# Shaping a nanobody against YqfC

The target was YqfC, a putative sporulation protein from Eubacteriales; the sequence used may represent one domain.

Target sequence: MKQEGKGAMKRLPSLYKEAMNHAPFLQFNSNKEVTLDGCRGILEYQKEIIRVNTGAMIIAFKGRGLNIKCLTTSSVVIGGYITAVEFLR

Starting nanobody: QVQLAETGGGLVQPGGARTLSCAASESISSFLAMGWYRQAPGKPRELVAEIFSNGDTQYGDSLKGRFTISRDNAANTVNLQMNNLAPEDTALYYCNAFRNRGYYLEEYWGQGTQVTVSS

Folding the sequences together gives this model.
């Protein structure tokens, strides 16, 4: 069993460090695939829109034929044809 | 409290077939995704198959099209049909499910069922 670590993450003196630790990371492979690190929930899952809660913001992926290729409690891989990404609050 | 219970494991000869079933304590329609993972001794847990609420499916790369995941709403189960089993398929198979609780994704695991392919 691996120790997972909310308790293992020490507070550091910088507010910027905490903000970076909660910021989502997106990595695109063209407009056909995106990996989102920092996923907390999937709020909407349709072929034209996938809406993701990251804690810091809601990210909407818009397009055609959108599908989830991989899902964990902290990340999601979305495939299909991505036409827009919106960052909400 | 969500509970997932696997059945259908056991000893199988090479080339054989087996169906695993995962029963959930709540309606399977309440989950964003349900699926199967497996873990052989000394190896990391890996995705076998997953079915999403919209009907989309995903399969692990190593399965070579031999496995099929499906939902049975009447029985309230998610089933994994495994065909042409080989010794490398020997593993503990876990049912897995995801559901949103409010705005956050929550993950659930069963206790696992052993599939052993002996030659």
């Amino acid at each position: 069993m691996k120790q997972e670590g909310k308790g293992a993450m020490k507070r550091l003196p910088s507010l910027y460090k905490e903000a970076m630790n909660h910021a989502p990371f997106l990595q695109f492979n063209s407009n056909k695939e995106v990996t989102l690190d920092g996923c907390r929930g999937i709020l909407e899952y349709q072929k034209e829109i996938i809406r993701v809660n990251t804690g810091a913001m809601i990210i909407a992926f818009k397009g055609r034929g959108l599908n989830i290729k991989c899902l964990t409690t902290s990340s999601v891989v979305i495939g299909g044809y991505i036409t827009a990404v919106e960052f909400l609050r | 409290q969500v509970q997932l219970a696997e059945t259908g494991g056991g000893l199988v000869q090479p080339g054989g077939a087996r169906t695993l079933s995962c029963a959930a304590s709540e309606s399977i329609s309440s989950f964003l995704a349900m699926g199967w993972y497996r873990q052989a001794p000394g190896k990391p847990r890996e995705l076998v198959a997953e079915i999403f609420s919209n009907g989309d499916t995903q399969y692990g790369d190593s399965l070579k099209g031999r496995f099929t995941i499906s939902r049975d709403n009447a029985a309230n189960t998610v089933n994994l049909q495994m065909n042409n089993l080989a010794p490398e398929d020997t593993a503990l198979y876990y049912c897995n499910a995801f559901r949103n609780r409010g705005y956050y994704l929550e993950e659930y695991w069963g206790q696992g069922t052993q599939v052993t392919v002996s030659s």

The site comprised the target's strand residues Arg40 to Leu43, Tyr45, Asn53, Ile68, Lys69 and Leu71, and loop residues Cys39, Lys47, Thr72 and Thr73. Numbering runs sequentially along each chain rather than by an antibody scheme.

All structures and outcomes here came from computational prediction of the interface, not from measurement. A script chose the swaps, always in the binder, and each variant was built from and compared with the current lead.

## Round 1: Gln58 and Asn100

Swapping Gln58 to Glu and Asn100 to Tyr was predicted to weaken binding. Gln58, in CDR2, had hydrogen-bonded to the target's Ile68 backbone and packed against Lys69; Asn100, in CDR3, had hydrogen-bonded to the Ile42 backbone. The variant could not be placed confidently, leaving the cause open.

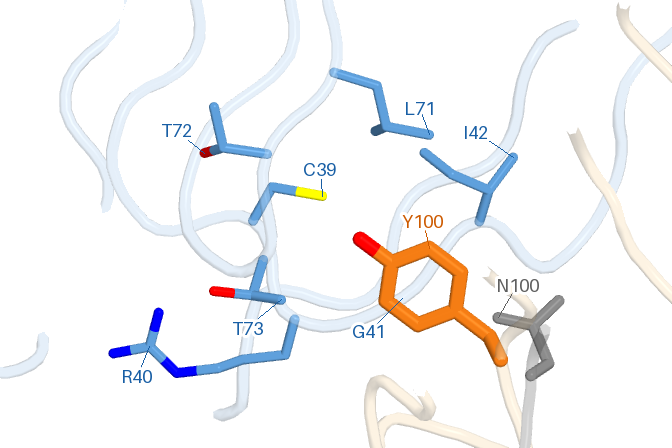
Asn100 to Tyr overlaid on the earlier pose near Ile42 and Leu71, with the old side chain gray, the new orange and target residues blue. Throughout, dashed lines are the polar contacts of just the one model drawn; the description keeps to bonds found in a majority of the models.

## Round 2: Gln58

Gln58 to Val improved predicted binding and became the current lead. Valine gave up the hydrogen bond to the target's Ile68 but still packed against Lys69, while the binder's Phe98 lost touch with Thr73. A compact hydrocarbon group may have suited the lysine's nonpolar stem.

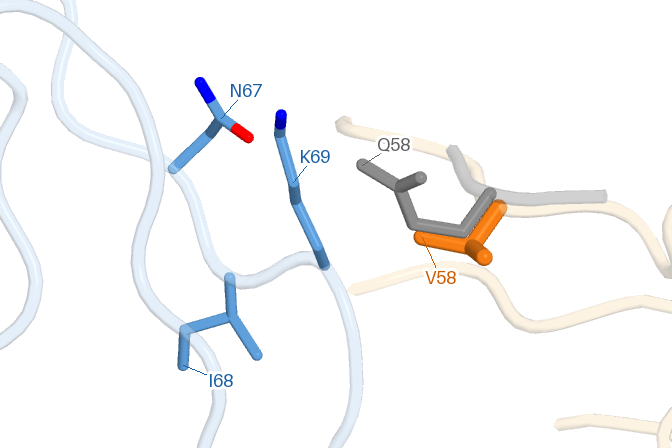
Gln58 to Val beside the target's Ile68 and Lys69.

## Round 3: Tyr104 and Leu105

Tyr104 to Phe with Leu105 to Tyr was predicted to be very harmful. Both CDR3 residues had met the target's Arg40, Tyr104 by packing and Leu105 by a backbone hydrogen bond; Leu105 had also touched Leu71. No reliable pose emerged, and neither swap could be singled out.

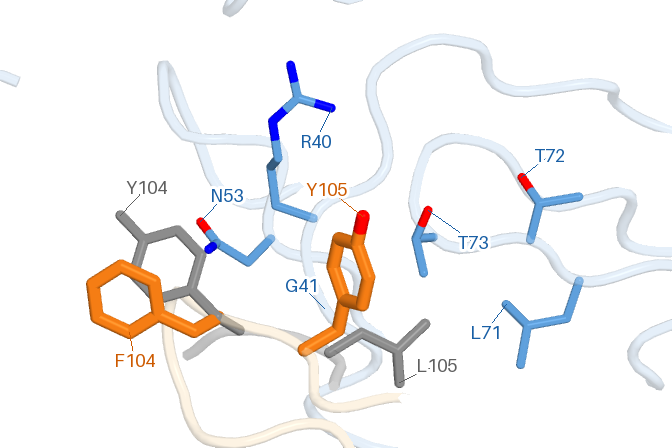
Tyr104 to Phe and Leu105 to Tyr overlaid on the earlier pose near the target's Arg40 and Leu71.

## Round 4: Val58 and Tyr104

With Val58 to Phe and Tyr104 to Glu, predicted binding fell sharply. The old residues had rested against the target's Lys69 and Arg40, respectively. Glutamate might in principle have paired with the arginine, but the model was too uncertain to interpret.

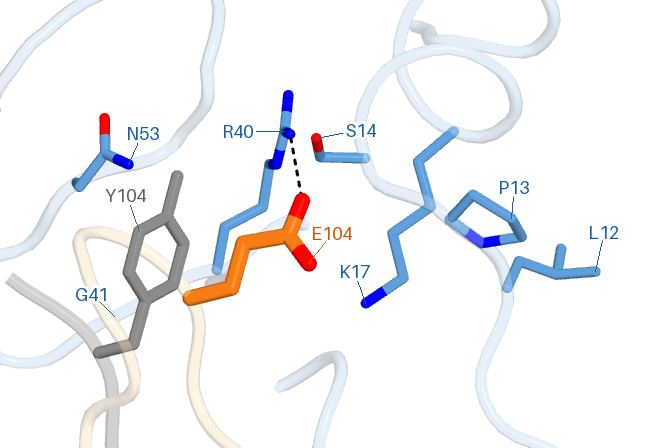
Tyr104 to Glu near the target's Arg40 and Asn53.

## Round 5: Leu32 and Tyr104

Leu32 to Phe and Tyr104 to Arg were together predicted to strengthen binding, and both were kept. In CDR1, leucine had touched the target's Ile42 and Tyr45; the larger ring also reached Ile68 and Leu71, plausibly covering this hydrophobic patch better.

Arg104 replaced tyrosine's packing against the target's Arg40 with a backbone-to-backbone hydrogen bond. The binder's Leu105 gained contact with Arg40 and Gly41, and Gly102 took over Tyr103's backbone bond to Asn53. Either swap could have supplied the benefit.

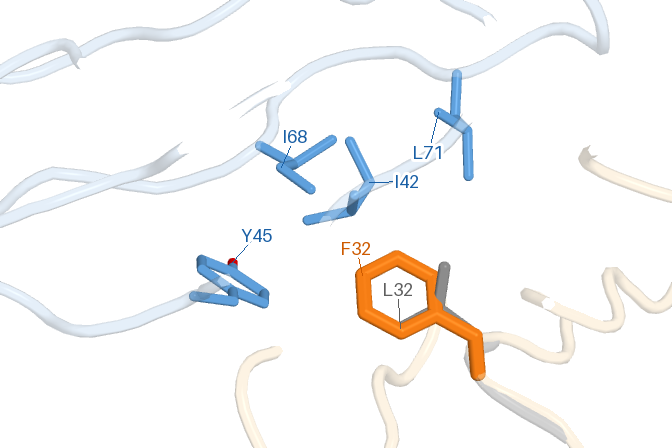
Leu32 to Phe among the target's Ile42, Tyr45, Ile68 and Leu71, with the old binder overlaid on the new pose.

## Round 6: Glu107

Glu107 to Gln was predicted to be helpful and joined the current lead. The CDR3 glutamate had packed against the target's Thr73, which glutamine only grazed, and the binder's Leu105 stopped packing against Arg40. These contacts did not explain the gain, though shedding a charge may have mattered.

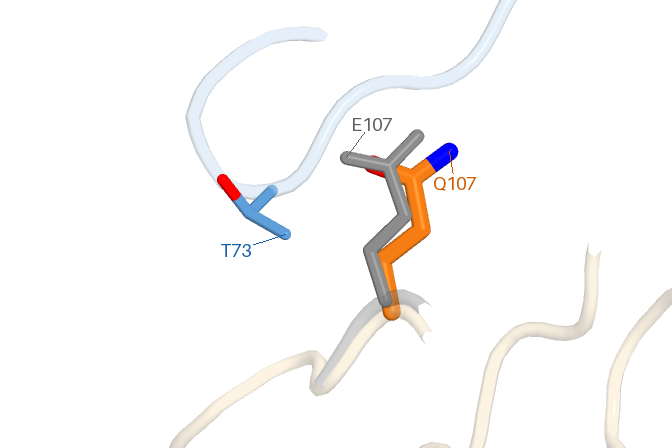
Glu107 to Gln beside the target's Thr73.

## Round 7: Tyr103

Tyr103 to Asp greatly reduced predicted binding. Tyrosine had only brushed the target's Arg40 and Asn53. Asp103 formed a backbone hydrogen bond to Asn53, but the binder lost Gly102's bond to that residue, Arg104's bond to Arg40 and Asn100's packing on Ile42. The swap apparently unsettled neighbouring parts of CDR3.

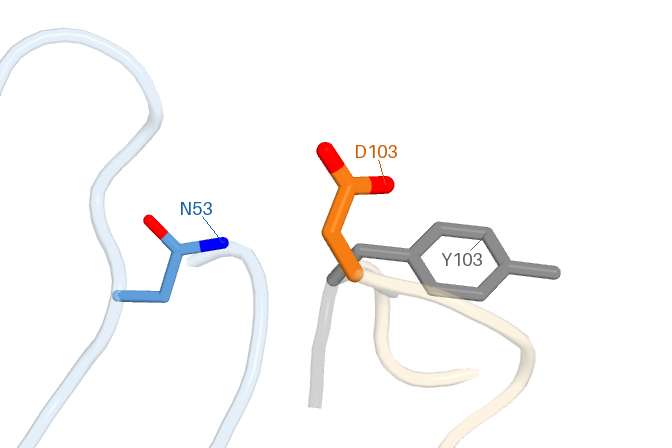
Tyr103 to Asp beside the target's Asn53.

## Round 8: Leu105

Leu105 to Phe was predicted to weaken binding severely. Leucine had packed against the target's Gly41, Leu71 and Thr73. Phenylalanine kept those contacts and the backbone bond to Arg40, while adding packing against Cys39, Arg40 and Ile42. Broader contact was thus no guarantee of a better fit; the ring may have crowded the site.

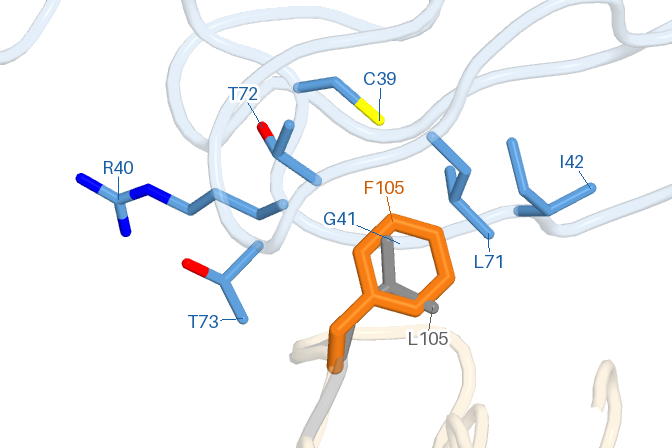
Leu105 to Phe near the target's Cys39, Arg40, Gly41, Ile42 and Leu71.

## Round 9: Phe98

Predicted binding dropped steeply with Phe98 to Lys. The CDR3 ring had lain against the target's Leu71 and Thr72, and the variant found no dependable pose. A flexible, charged chain was probably a poor substitute on this largely nonpolar surface.

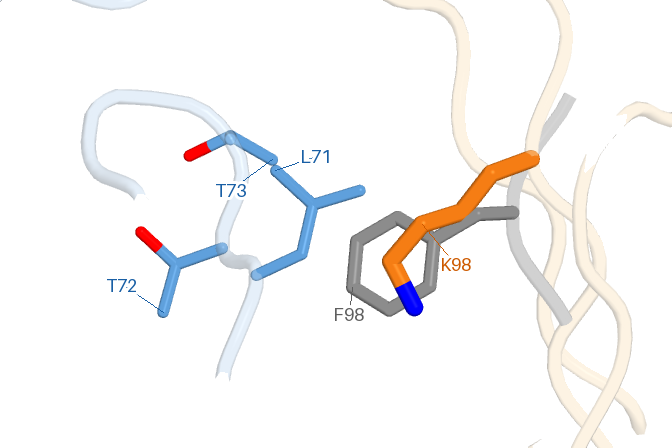
Phe98 to Lys near the target's Leu71, Thr72 and Thr73.

## Round 10: Asp56 and Gly102

Asp56 to Gly with Gly102 to Glu was predicted to do considerable harm. Asp56, in CDR2, had hydrogen-bonded to the target's Tyr45, whereas glycine made no lasting contact. Glu102 merely skimmed Asn53, losing the backbone bond. Either loss could have been responsible.

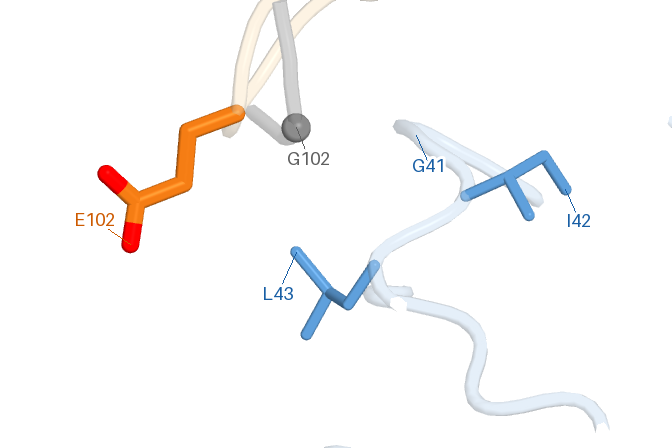
Gly102 to Glu near the target's Gly41, Ile42 and Leu43.

## Round 11: Phe98

Phe98 to Glu also greatly weakened predicted binding. The ring that had met the target's Leu71 and Thr72 was gone, and placement became uncertain. Since both charges fared badly, the missing hydrophobic ring seemed more important than the sign of the charge.

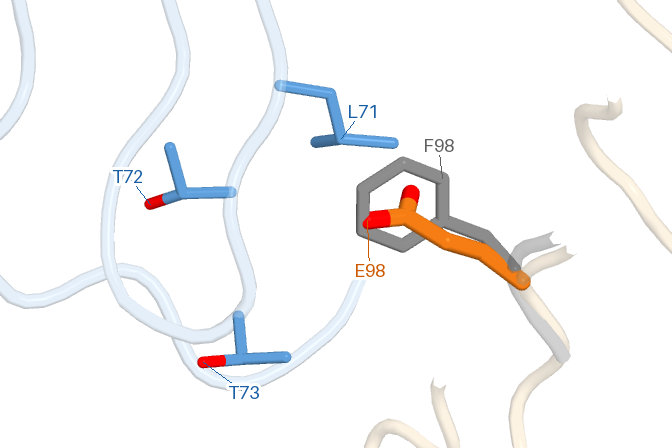
Phe98 to Glu overlaid on the earlier pose near the target's Leu71 and Thr72.

## Round 12: Gly102 and Tyr103

Gly102 to Gln and Tyr103 to Lys left predicted binding much reduced. Gln102 lost the bond to the target's Asn53, and Lys103, like tyrosine, made only glancing contacts. The binder's Arg104 lost its backbone bond to Arg40 and sat close to that like charge, suggesting repulsion.

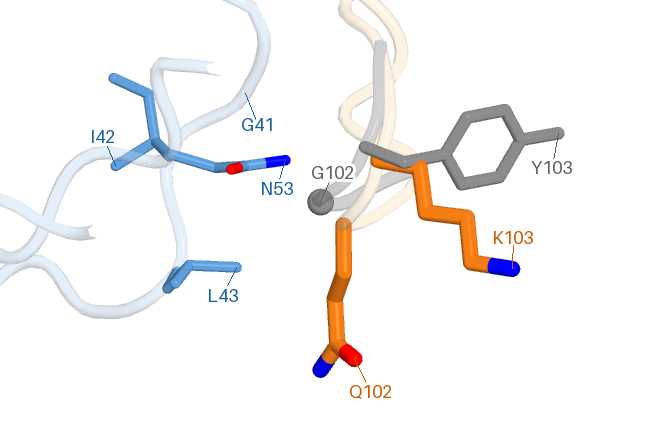
Gly102 to Gln and Tyr103 to Lys near the target's Leu43 and Asn53.

## Round 13: Phe98 and Tyr103

The pairing of Phe98 to Asn and Tyr103 to Asp was predicted to be strongly harmful. It removed the ring from the target's Leu71 and Thr72 and yielded no trustworthy pose. Asp103 had already fared badly alone, so asparagine's share was unknown.

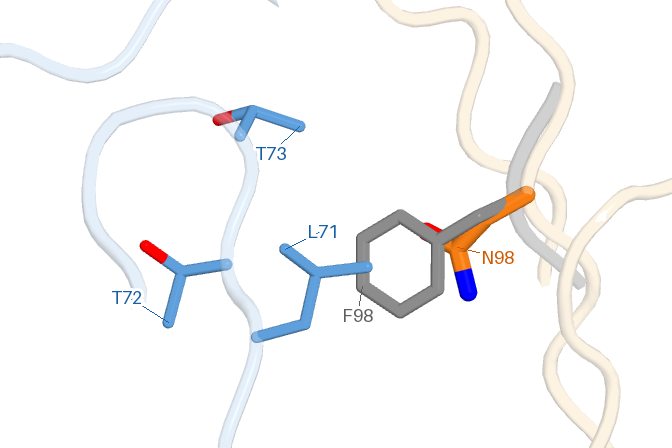
Phe98 to Asn overlaid on the earlier pose near the target's Leu71 and Thr72.

## Round 14: Gly102

Gly102 to Lys reduced predicted binding. The backbone bond to the target's Asn53 faded to a light touch, although the binder's Asp56 gained packing against Tyr45. Every replacement for Gly102 had lost this bond, suggesting that it needed a backbone shape most accessible to glycine.

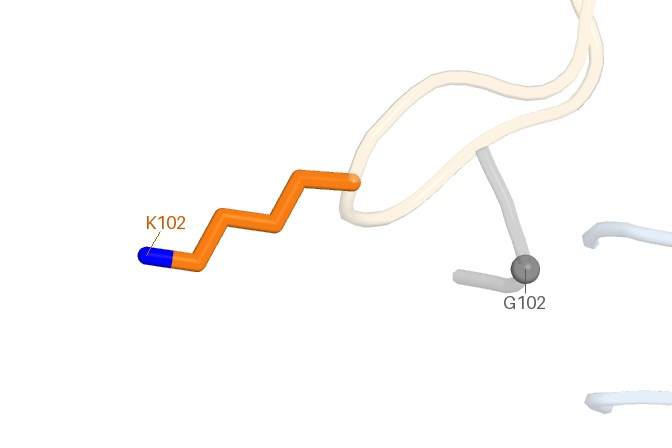
Gly102 to Lys with the old binder overlaid on the new pose and no target residue near enough to draw.

## Round 15: Asp56 and Glu106

Asp56 to Leu with Glu106 to Ala improved predicted binding, and both entered the current lead. Leu56 traded the hydrogen bond to the target's Tyr45 for packing against Tyr45 and Lys47, whose ring and hydrocarbon stem plausibly suited leucine. The binder's Asn54 switched from packing against Tyr45 to bonding with its backbone, and Leu105 regained packing on Arg40. CDR3 position 106 only grazed Thr73 before and after, but its contribution was never isolated.

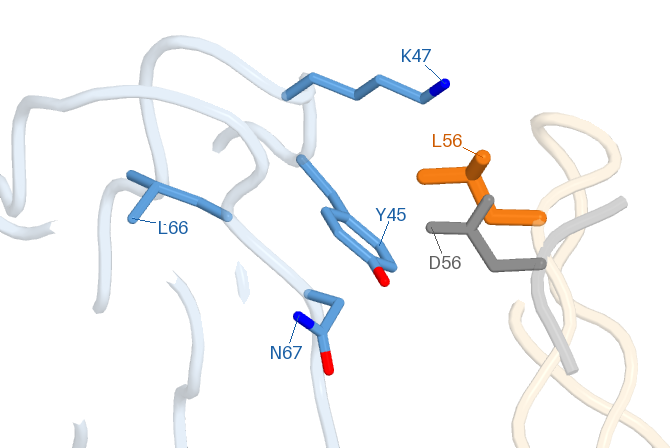
Asp56 to Leu beside the target's Tyr45 and Lys47.

## Round 16: Arg99

Arg99 to Gly was predicted to weaken binding greatly, although neither residue steadily touched the target. Elsewhere in CDR3, Gly102 lost its bond to the target's Asn53, Leu105 its packing on Arg40, and Arg104 its bond to Arg40, whose like charge now lay close. Arg99 may have supported the loop's shape.

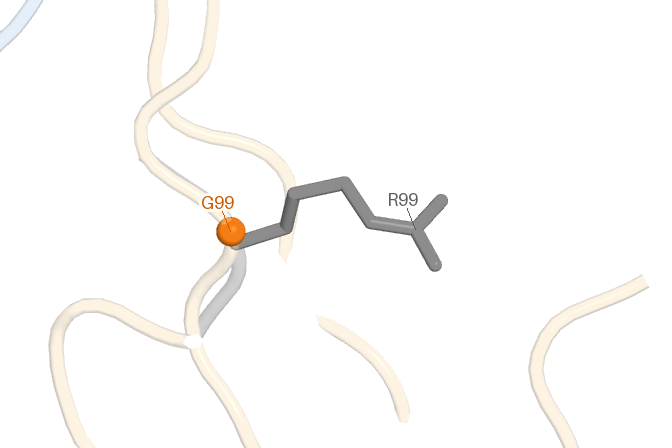
Arg99 to Gly, with no target residue near enough to draw.

## Round 17: Phe52

Phe52 to Met brought a large fall in predicted binding. The CDR2 ring had packed against the target's Tyr45 and Ile68, and the variant could not be positioned with confidence. Methionine is hydrophobic too, so a flat, rigid shape probably mattered.

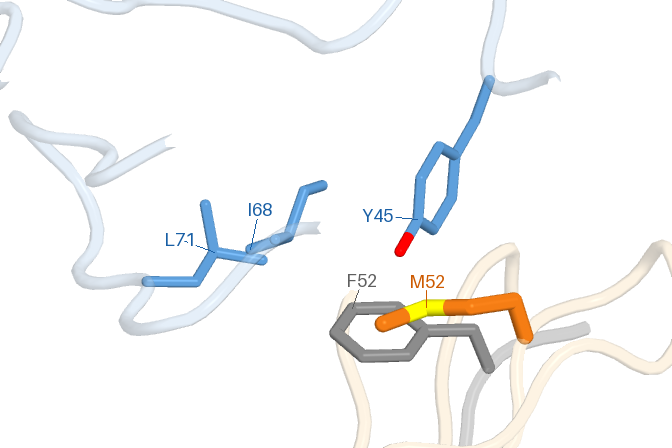
Phe52 to Met near the target's Tyr45, Ile68 and Leu71.

## The final design

The best design was the lead from round 15, carrying Phe32, Leu56, Val58, Arg104, Ala106 and Gln107. Its predicted binding was far better than the starting nanobody's, with a confidently modelled interface.

Final sequence: QVQLAETGGGLVQPGGARTLSCAASESISSFFAMGWYRQAPGKPRELVAEIFSNGLTVYGDSLKGRFTISRDNAANTVNLQMNNLAPEDTALYYCNAFRNRGYRLAQYWGQGTQVTVSS

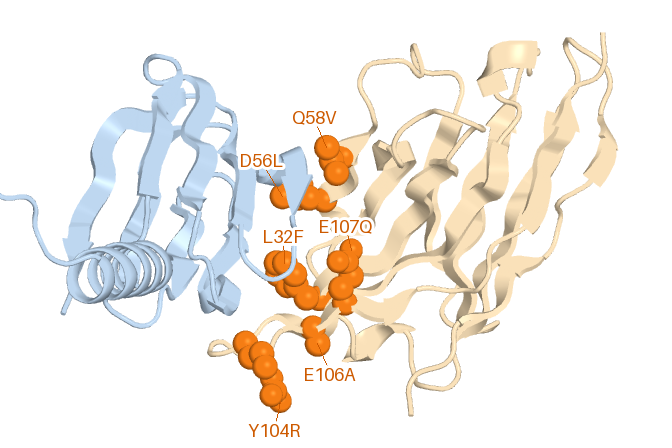
The final complex, with the target pale blue, the binder pale orange and side chains changed from the start as orange spheres.

## What the target wanted

The predictions favored aromatic rings at binder positions 32, 52 and 98, covering the target's Ile42, Tyr45, Ile68, Leu71 and Thr72. Aliphatic side chains suited the flanks: Leu56 against Tyr45 and Lys47, and Val58 against Lys69. Phe32 and Leu56, however, were tested only in paired swaps.

They also favored a CDR3 held by backbone hydrogen bonds, from Gly102 to the target's Asn53 and from Arg104 and Leu105 to Arg40, with Asn100 bonding to the Ile42 backbone. Neutral glutamine was preferred to glutamate at 107.

Changes to avoid were charge at 98, methionine at 52, an aromatic ring at 105 and replacement of Gly102. Arg99 and Tyr103 seemed worth keeping despite little direct contact, probably because they helped hold the loop in shape.